The target is human Hikeshi (HIKESHI), a protein that carries Hsp70 chaperones into the nucleus during heat stress.

Target sequence: MFGCLVAGRLVQTAAQQVAEDKFVFDLPDYESINHVVVFMLGTIPFPEGMGGSVYFSYPDSNGMPVWQLLGFVTNGKPSAIFKISGLKSGEGSQHPFGAMNIVRTPSVAQIGISVELLDSMAQQTPVGNAAVSSVDSFTQFTQKMLDNFYNFASSFAVSQAQMTPSPSEMFIPANVVLKWYENFQRRLAQNPLFW

The starting design, a helical minibinder of 83 residues: SVEELAEEIRRALEYVQRHYERAKKLLEQGDVEKALRALQLAYKWAKIALERAQELGLTELIEEAQELIQQIEELMEKIRESQ

This is the structural model for those sequences.
Amino acid sequence: MFGCLVAGRLVQTAAQQVAEDKFVFDLPDYESINHVVVFMLGTIPFPEGMGGSVYFSYPDSNGMPVWQLLGFVTNGKPSAIFKISGLKSGEGSQHPFGAMNIVRTPSVAQIGISVELLDSMAQQTPVGNAAVSSVDSFTQFTQKMLDNFYNFASSFAVSQAQMTPSPSEMFIPANVVLKWYENFQRRLAQNPLFW
Amino acid sequence: SVEELAEEIRRALEYVQRHYERAKKLLEQGDVEKALRALQLAYKWAKIALERAQELGLTELIEEAQELIQQIEELMEKIRESQ
Repeated sequence: MFGCLVAGRLVQTAAQQVAEDKFVFDLPDYESINHVVVFMLGTIPFPEGMGGSVYFSYPDSNGMPVWQLLGFVTNGKPSAIFKISGLKSGEGSQHPFGAMNIVRTPSVAQIGISVELLDSMAQQTPVGNAAVSSVDSFTQFTQKMLDNFYNFASSFAVSQAQMTPSPSEMFIPANVVLKWYENFQRRLAQNPLFW
Repeated sequence: SVEELAEEIRRALEYVQRHYERAKKLLEQGDVEKALRALQLAYKWAKIALERAQELGLTELIEEAQELIQQIEELMEKIRESQ
């Protein structure tokens, strides 16, 4: 259903369900994280008329969770990049997660996804500066995201000698992933605004 | 891979089952409106999971999704009849 990606880390694809319409990813060592990508895996879309409100939670100076609305993902916008580096001392937003399903660990933040009606989401206001607004910041995040994608995709590489013949299976040669990674890096270095 | 897609569908059906069980608990507590909302959400996800399982020809998941849909429909009908 959902994925959560931090540059330089393995992608998370197994959200913890904490309520019927609420999903959470843990972010250990969150103080080193500047950006996070939340995306849909693509097999199971949101039901019609629904989408996901994306929240960031971190422990405050008293160890109490602070939740902040980052933004949204929908079937029409199935991925989004959020800047969290400026949010680690901010004030909380209204949120639907309550206190009862949050594990409080001082070094671990969370990304929460709440499945909601699109009309309800339209009335919510994300915290300021959660969206990527700077080219240098976005370029750095994109580079780290590409590194993570390359490491993830290459974990599925299969040598020709190890391949099992199956007409229903598709494989990605590791060289294709490497070529894509190198080409994207070159394009980004030549024009940081090509995105 | 087909196996990764099948696992994603299984996880969706596990979420549907949890919503169904929560709706039954809410009905025992007398919260009919929350129970119906949970069932409606579970129904939408189960129909989507069924469509994806059918597209991939995953017979066991098709059967599981159809059974959950039938259970959800039966419970929603009982609620409507009691209102």

The site on Hikeshi combines strands and loops. It includes the N-terminal M1, a stretch from T13 to F23 that contains the acidic E20 and D21, a largely nonpolar loop from L41 to P47, and the strand residues M50 and V115. All structures and effects on binding described here are computed predictions, not laboratory measurements.

## Variant 1: E4V and Y15N

The binder carrying E4V and Y15N is predicted to engage the target as poorly as the starting design does. Both substitutions lie in helix 1: one replaces an acid with a small nonpolar side chain, and the other replaces an aromatic ring with a short amide. Neither design can be placed reliably on Hikeshi, so there are no contacts to compare. The starting design remains the running best.

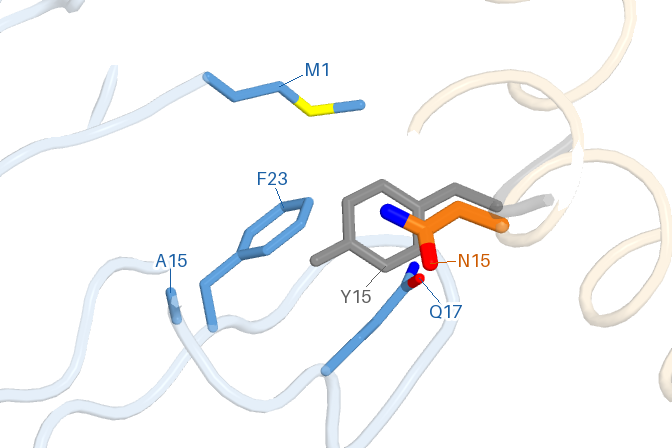
Binder substitution Y15N, with the old side chain in gray, the new one in orange, and target residues M1, A15, Q17 and F23 in blue. Each close-up shows one of several predicted models, with close polar atoms joined by dashes; the text follows the consensus of the predictions, so the two can differ.

## Variant 2: V16A and H19I

In the prediction, the variant with V16A and H19I looks like a far better binder than the running best. The binder now takes a defined position, with I19 on helix 1 resting against target E20, while binder A16 makes no consistent contact.

Isoleucine may suit the nonpolar stem of the glutamate better than histidine does, and alanine favors a helix more than valine does. The substitutions arrive together, so neither can take the credit alone. Both are carried forward.

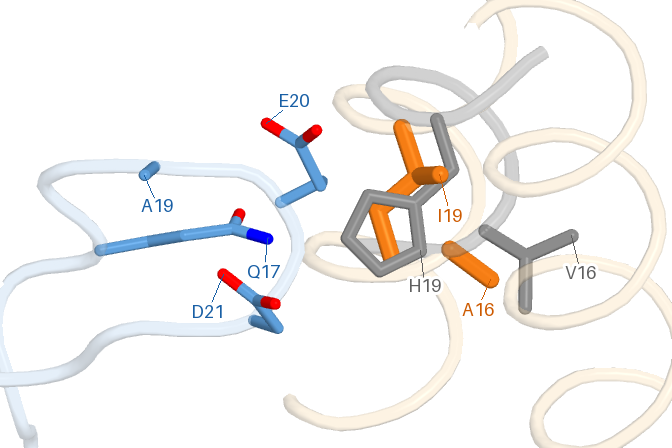
Binder substitutions H19I and V16A, with target Q17, A19, E20 and D21.

## Variant 3: A16V and L41Q

Introduced into this binder, A16V and L41Q are a large setback for predicted binding. In the running best, L41 on helix 2 lies against target D21 and M50, and binder A16 has no regular partner on the target. With the substitutions, the complex loses its defined arrangement.

A polar glutamine is plausibly a poor replacement for leucine beside a methionine. However, the variant also restores the starting valine at position 16, which could contribute to the loss. Neither substitution is kept.

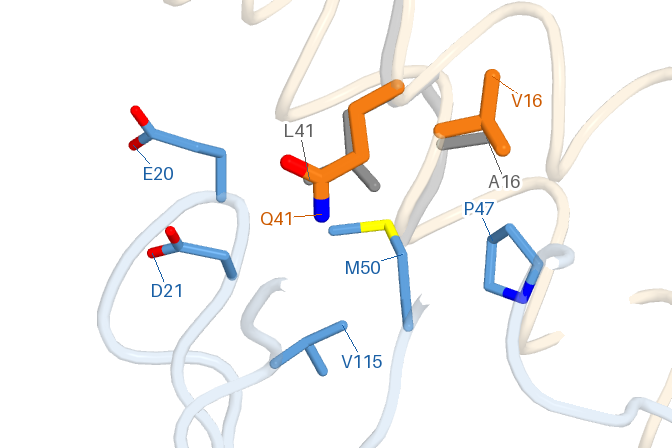
Binder substitutions L41Q and A16V, with target E20, D21, P47, M50 and V115.

## Variant 4: L26R and K44R

The model suggests that L26R and K44R leave affinity for the target higher than before. On helix 1, L26 has no lasting target contact, whereas the longer, positively charged R26 forms a salt bridge with target E20. On helix 2, R44 leans on target P47 as the lysine does.

The surrounding contacts also shift. Binder W45 leaves target I44, meets target F23 and hydrogen bonds to the backbone of target P45. Binder I48 and R52 lose touch with target P47 and I44, respectively. Either the salt bridge or the resettled tryptophan could explain the gain, and both substitutions enter the running best.

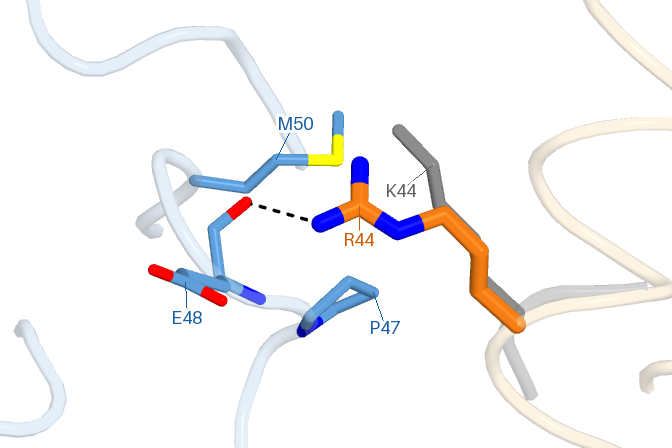
Binder substitution K44R, with target P47, E48 and M50.

## Variant 5: I48F and A49L

If I48F and A49L are engineered into this binder, the target is expected to find it a far looser partner. In the running best, I48 on helix 2 sits against target I44 and P45, and its neighbor A49 only grazes target I44. After the change, no reliable binding position emerges.

Both new side chains are nonpolar but larger, which suggests that there is too little room against the target loop or between the binder's helices. The pair is dropped.

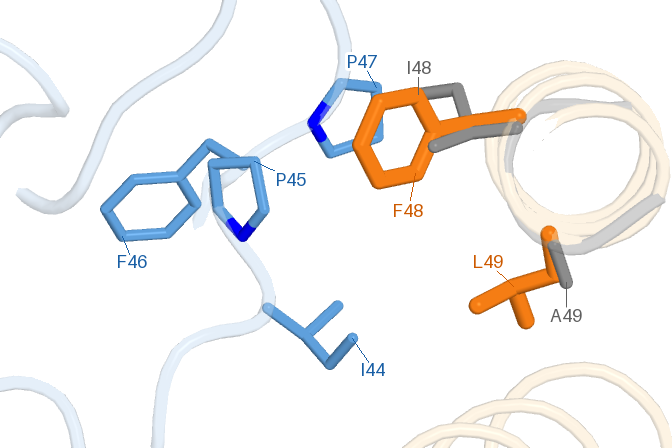
Binder substitutions I48F and A49L, with the old binder laid onto the new pose beside target I44, P45, F46 and P47.

## Variant 6: A16L, R26L and R44K

With A16L, R26L and R44K, predicted binding improves relative to the running best. Binder L16, like the alanine, makes no steady contact with Hikeshi, and binder K44 still meets target P47. The salt bridge from position 26 disappears. So do the hydrogen bond from binder R11 to the target T13 backbone and the contacts of binder R22 with target E20 and binder I48 with target I44.

These losses do not explain a gain. However, the two reversions leave A16L as the only difference from variant 2, so leucine can be credited with the advance over that design. It may fill space within the binder and steady its helices. This variant becomes the running best.

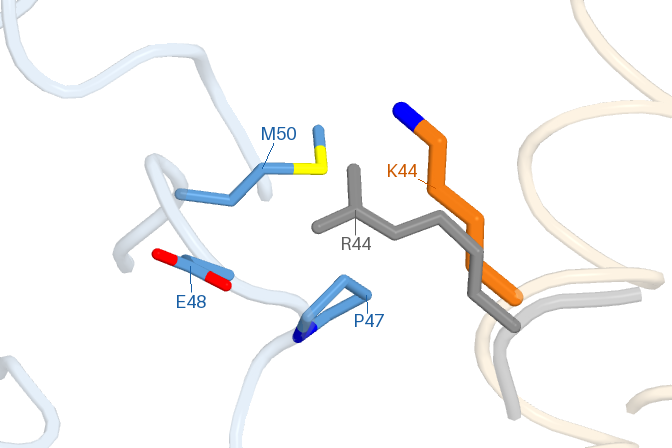
Binder substitution R44K, with target P47, E48 and M50.

## Variant 7: L26R

The L26R variant is predicted to engage the target about as strongly as the running best does. Arginine restores the salt bridge to target E20, which leucine cannot make. One helical turn away, binder R22 gains contact with target A19 and E20 and a hydrogen bond to the A19 backbone.

The added contacts bring no clear benefit, perhaps because exposed polar groups already interact well with water. The running best keeps L26.

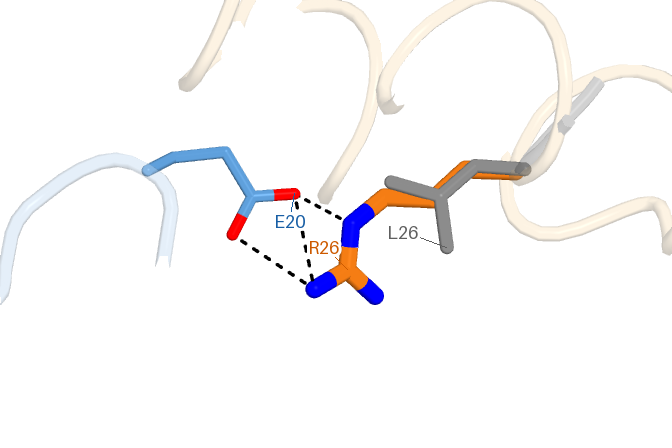
Binder substitution L26R, with target E20.

## Variant 8: A49Y

As modelled, the A49Y variant looks like a far worse binder than the running best. The alanine on helix 2 only brushes target I44, yet with tyrosine in its place the binder has no dependable position on Hikeshi.

This single substitution shows that a residue with little target contact can still be tightly constrained. The ring probably crowds the binder's helices or the adjoining interface. That reading also fits variant 5, although the effect of I48F there remains unknown. A49 stays.

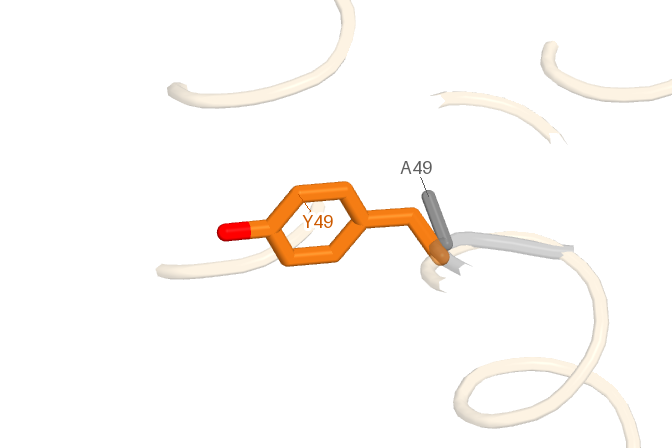
Binder substitution A49Y, with the old binder laid onto the new pose and no target residue close enough to be drawn.

## Variant 9: L26R and K34R

Introduced together, L26R and K34R are a roughly neutral change for computed binding. Binder R26 again pairs with target E20, and binder R11 regains its hydrogen bond to the target T13 backbone. Position 34 on helix 2 keeps its positive charge and has no consistent target contact with either side chain.

The outcome matches that of L26R alone, so K34R appears to add nothing. Neither is carried forward.

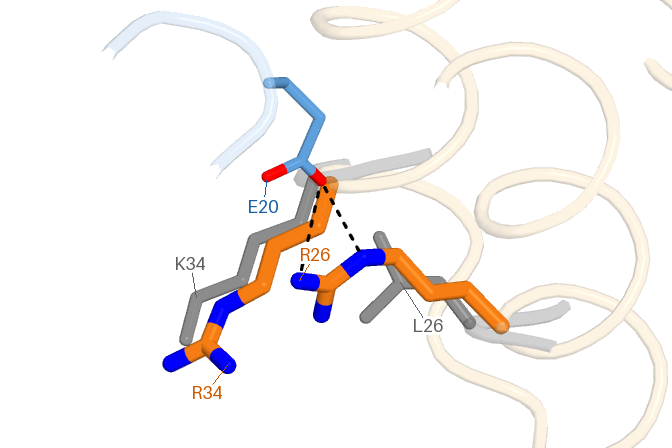
Binder substitutions L26R and K34R, with target E20.

## Variant 10: L16I

The model suggests that L16I leaves affinity about where it was. Neither isomer holds a contact with the target from this helix 1 position, although binder R22 now touches target E20 and binder I48 touches target I44.

If position 16 supports the binder's own fold, a nonpolar side chain of equal size could reasonably serve as well. The running best retains L16.

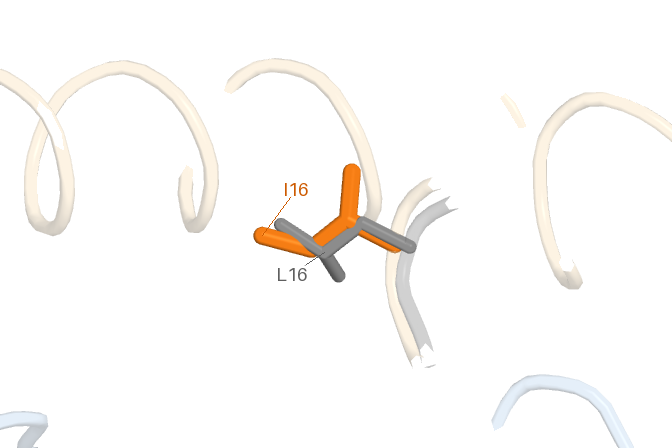
Binder substitution L16I, with no target residue near enough to be drawn.

## Variant 11: E4L and L26R

If E4L and L26R are built into this binder, the target is predicted to find it a slightly tighter partner. Binder R26 makes its salt bridge with target E20, and binder R22 settles against target A19. Position 4, near the start of helix 1, has no stable target contact as either glutamate or leucine.

Because L26R alone is neutral in the same background, the small gain points to E4L or to the combination. The contacts do not show how L4 would help. Both substitutions are carried forward.

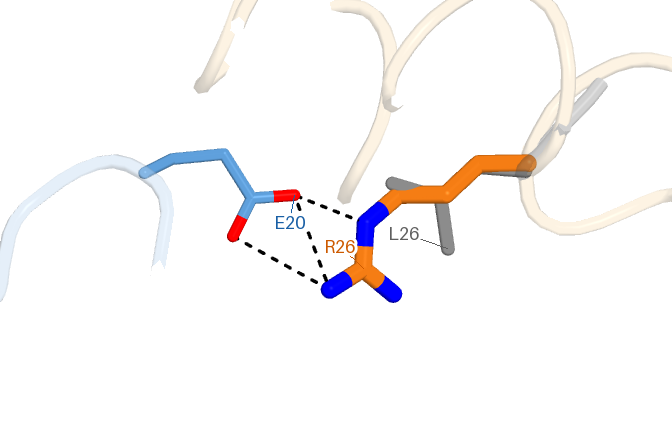
Binder substitution L26R, shown beside target E20.

## Variant 12: I19R

With I19R, predicted binding deteriorates sharply relative to the running best. Where the isoleucine on helix 1 rests on target E20, the arginine spreads across target Q17, A19 and E20. Binder L4, L41 and I48 also gain contacts, with target F152, E20 and P47, respectively.

In exchange, binder R26 loses its salt bridge, binder R22 leaves target A19, and the backbone of binder Y15 loses its hydrogen bond to target Q17. A positive charge near an acid might seem favorable, but this position seems to need compact nonpolar packing, and the long arginine may displace its neighbors. I19 stays.

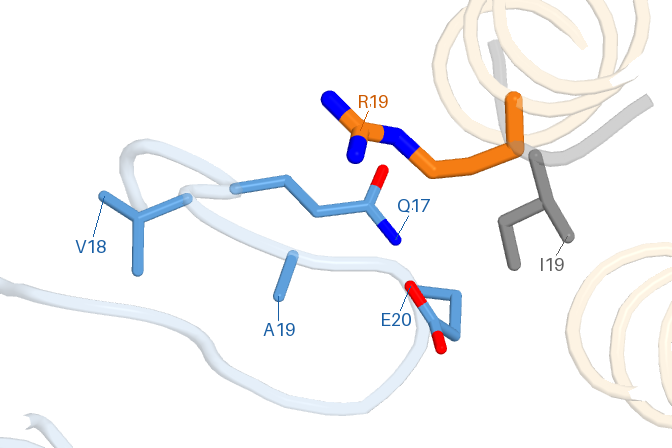
Binder substitution I19R, with target Q17, V18, A19 and E20.

## Variant 13: R11M, L16I and K34R

The variant combining R11M, L16I and K34R is expected to engage the target about as strongly as the running best does. On helix 1, M11 keeps the arginine's contact with target A14 and adds target T13, which suggests that an uncharged chain can do this packing. Binder I16 and R34 have no regular target partners, and binder I48 picks up target I44.

The outcome agrees with the earlier tolerance of L16I and K34R. None of the three is kept.

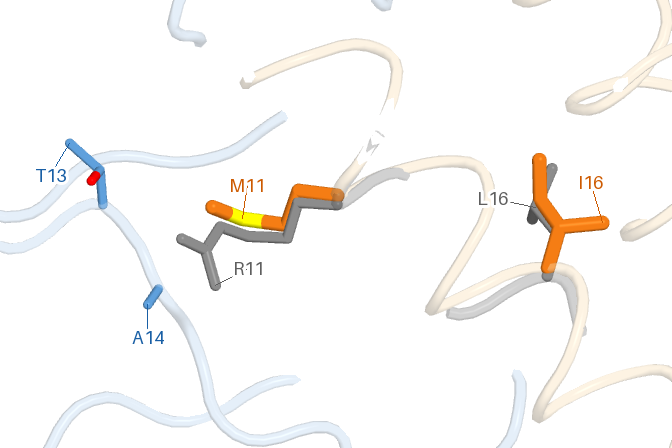
Binder substitutions R11M and L16I, with target T13 and A14.

## Variant 14: Y15V

In the prediction, the Y15V variant looks like neither a better nor a worse binder than the running best. Y15 on helix 1 lies against target M1, Q17 and F23, with hydrogen bonds to the target A15 backbone and, through its own backbone, to target Q17. Valine keeps only the packing against target M1 and F23.

Binder E8 also loses hydrogen bonds to the backbones of target M1, T43 and I44, while binder L4 reaches target N191 and binder R11 hydrogen bonds to target T13. The contacts do not readily explain the even outcome, though the retained nonpolar packing may be what matters most at position 15. Y15 is retained.

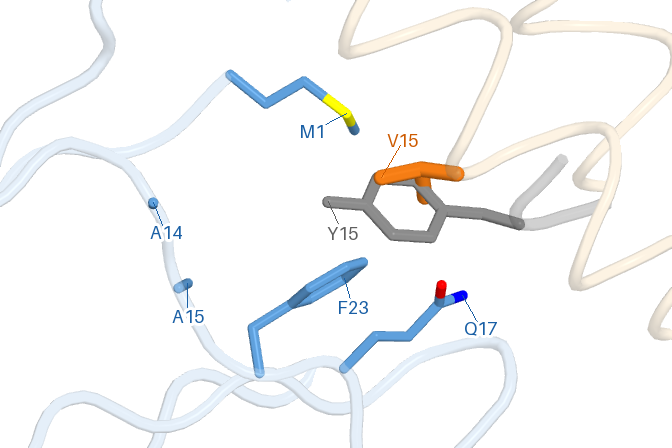
Binder substitution Y15V, with target M1, A14, A15, Q17 and F23.

## The final design and its interface

The best design overall is variant 11, which differs from the start by E4L, V16L, H19I and L26R. It is predicted to bind far better than the starting design, and its interface is modelled with confidence.

Final sequence: SVELLAEEIRRALEYLQRIYERAKKRLEQGDVEKALRALQLAYKWAKIALERAQELGLTELIEEAQELIQQIEELMEKIRESQ

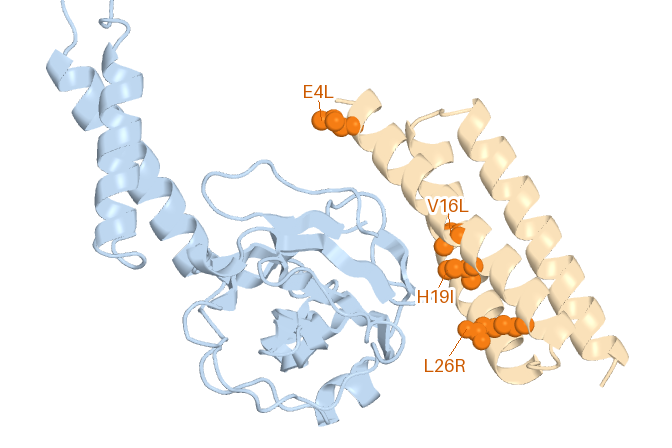
The whole final complex, with the target in pale blue, the binder in pale orange, and the side chains that differ from the start as orange spheres.

The predictions favor a binder that covers the nonpolar part of the site with two helices. Binder W45 lies against target M1, F23, P47 and V115 and hydrogen bonds to the target P45 backbone. Around it, binder A12 meets target M1 and I44, binder L41 meets target D21 and M50, and binder K44 and I48 cover target P47 and P45. Binder E8 and R52 add hydrogen bonds to the backbone around target T43. The roles of binder E8, A12, W45 and R52 rest on modelled contacts alone, since no variant changes them.

Among the binder positions varied, the predictions favor isoleucine at 19, leucine or isoleucine at 16, and a small side chain at 49. Position 15 accepts tyrosine or valine, and position 11 appears to accept methionine. Arginine at 26 reaches target E20 but brings no clear predicted gain alone. The predictions argue against arginine at 19 and bulk at 49, and less certainly against glutamine at 41 and phenylalanine at 48, each of which appears only alongside another substitution.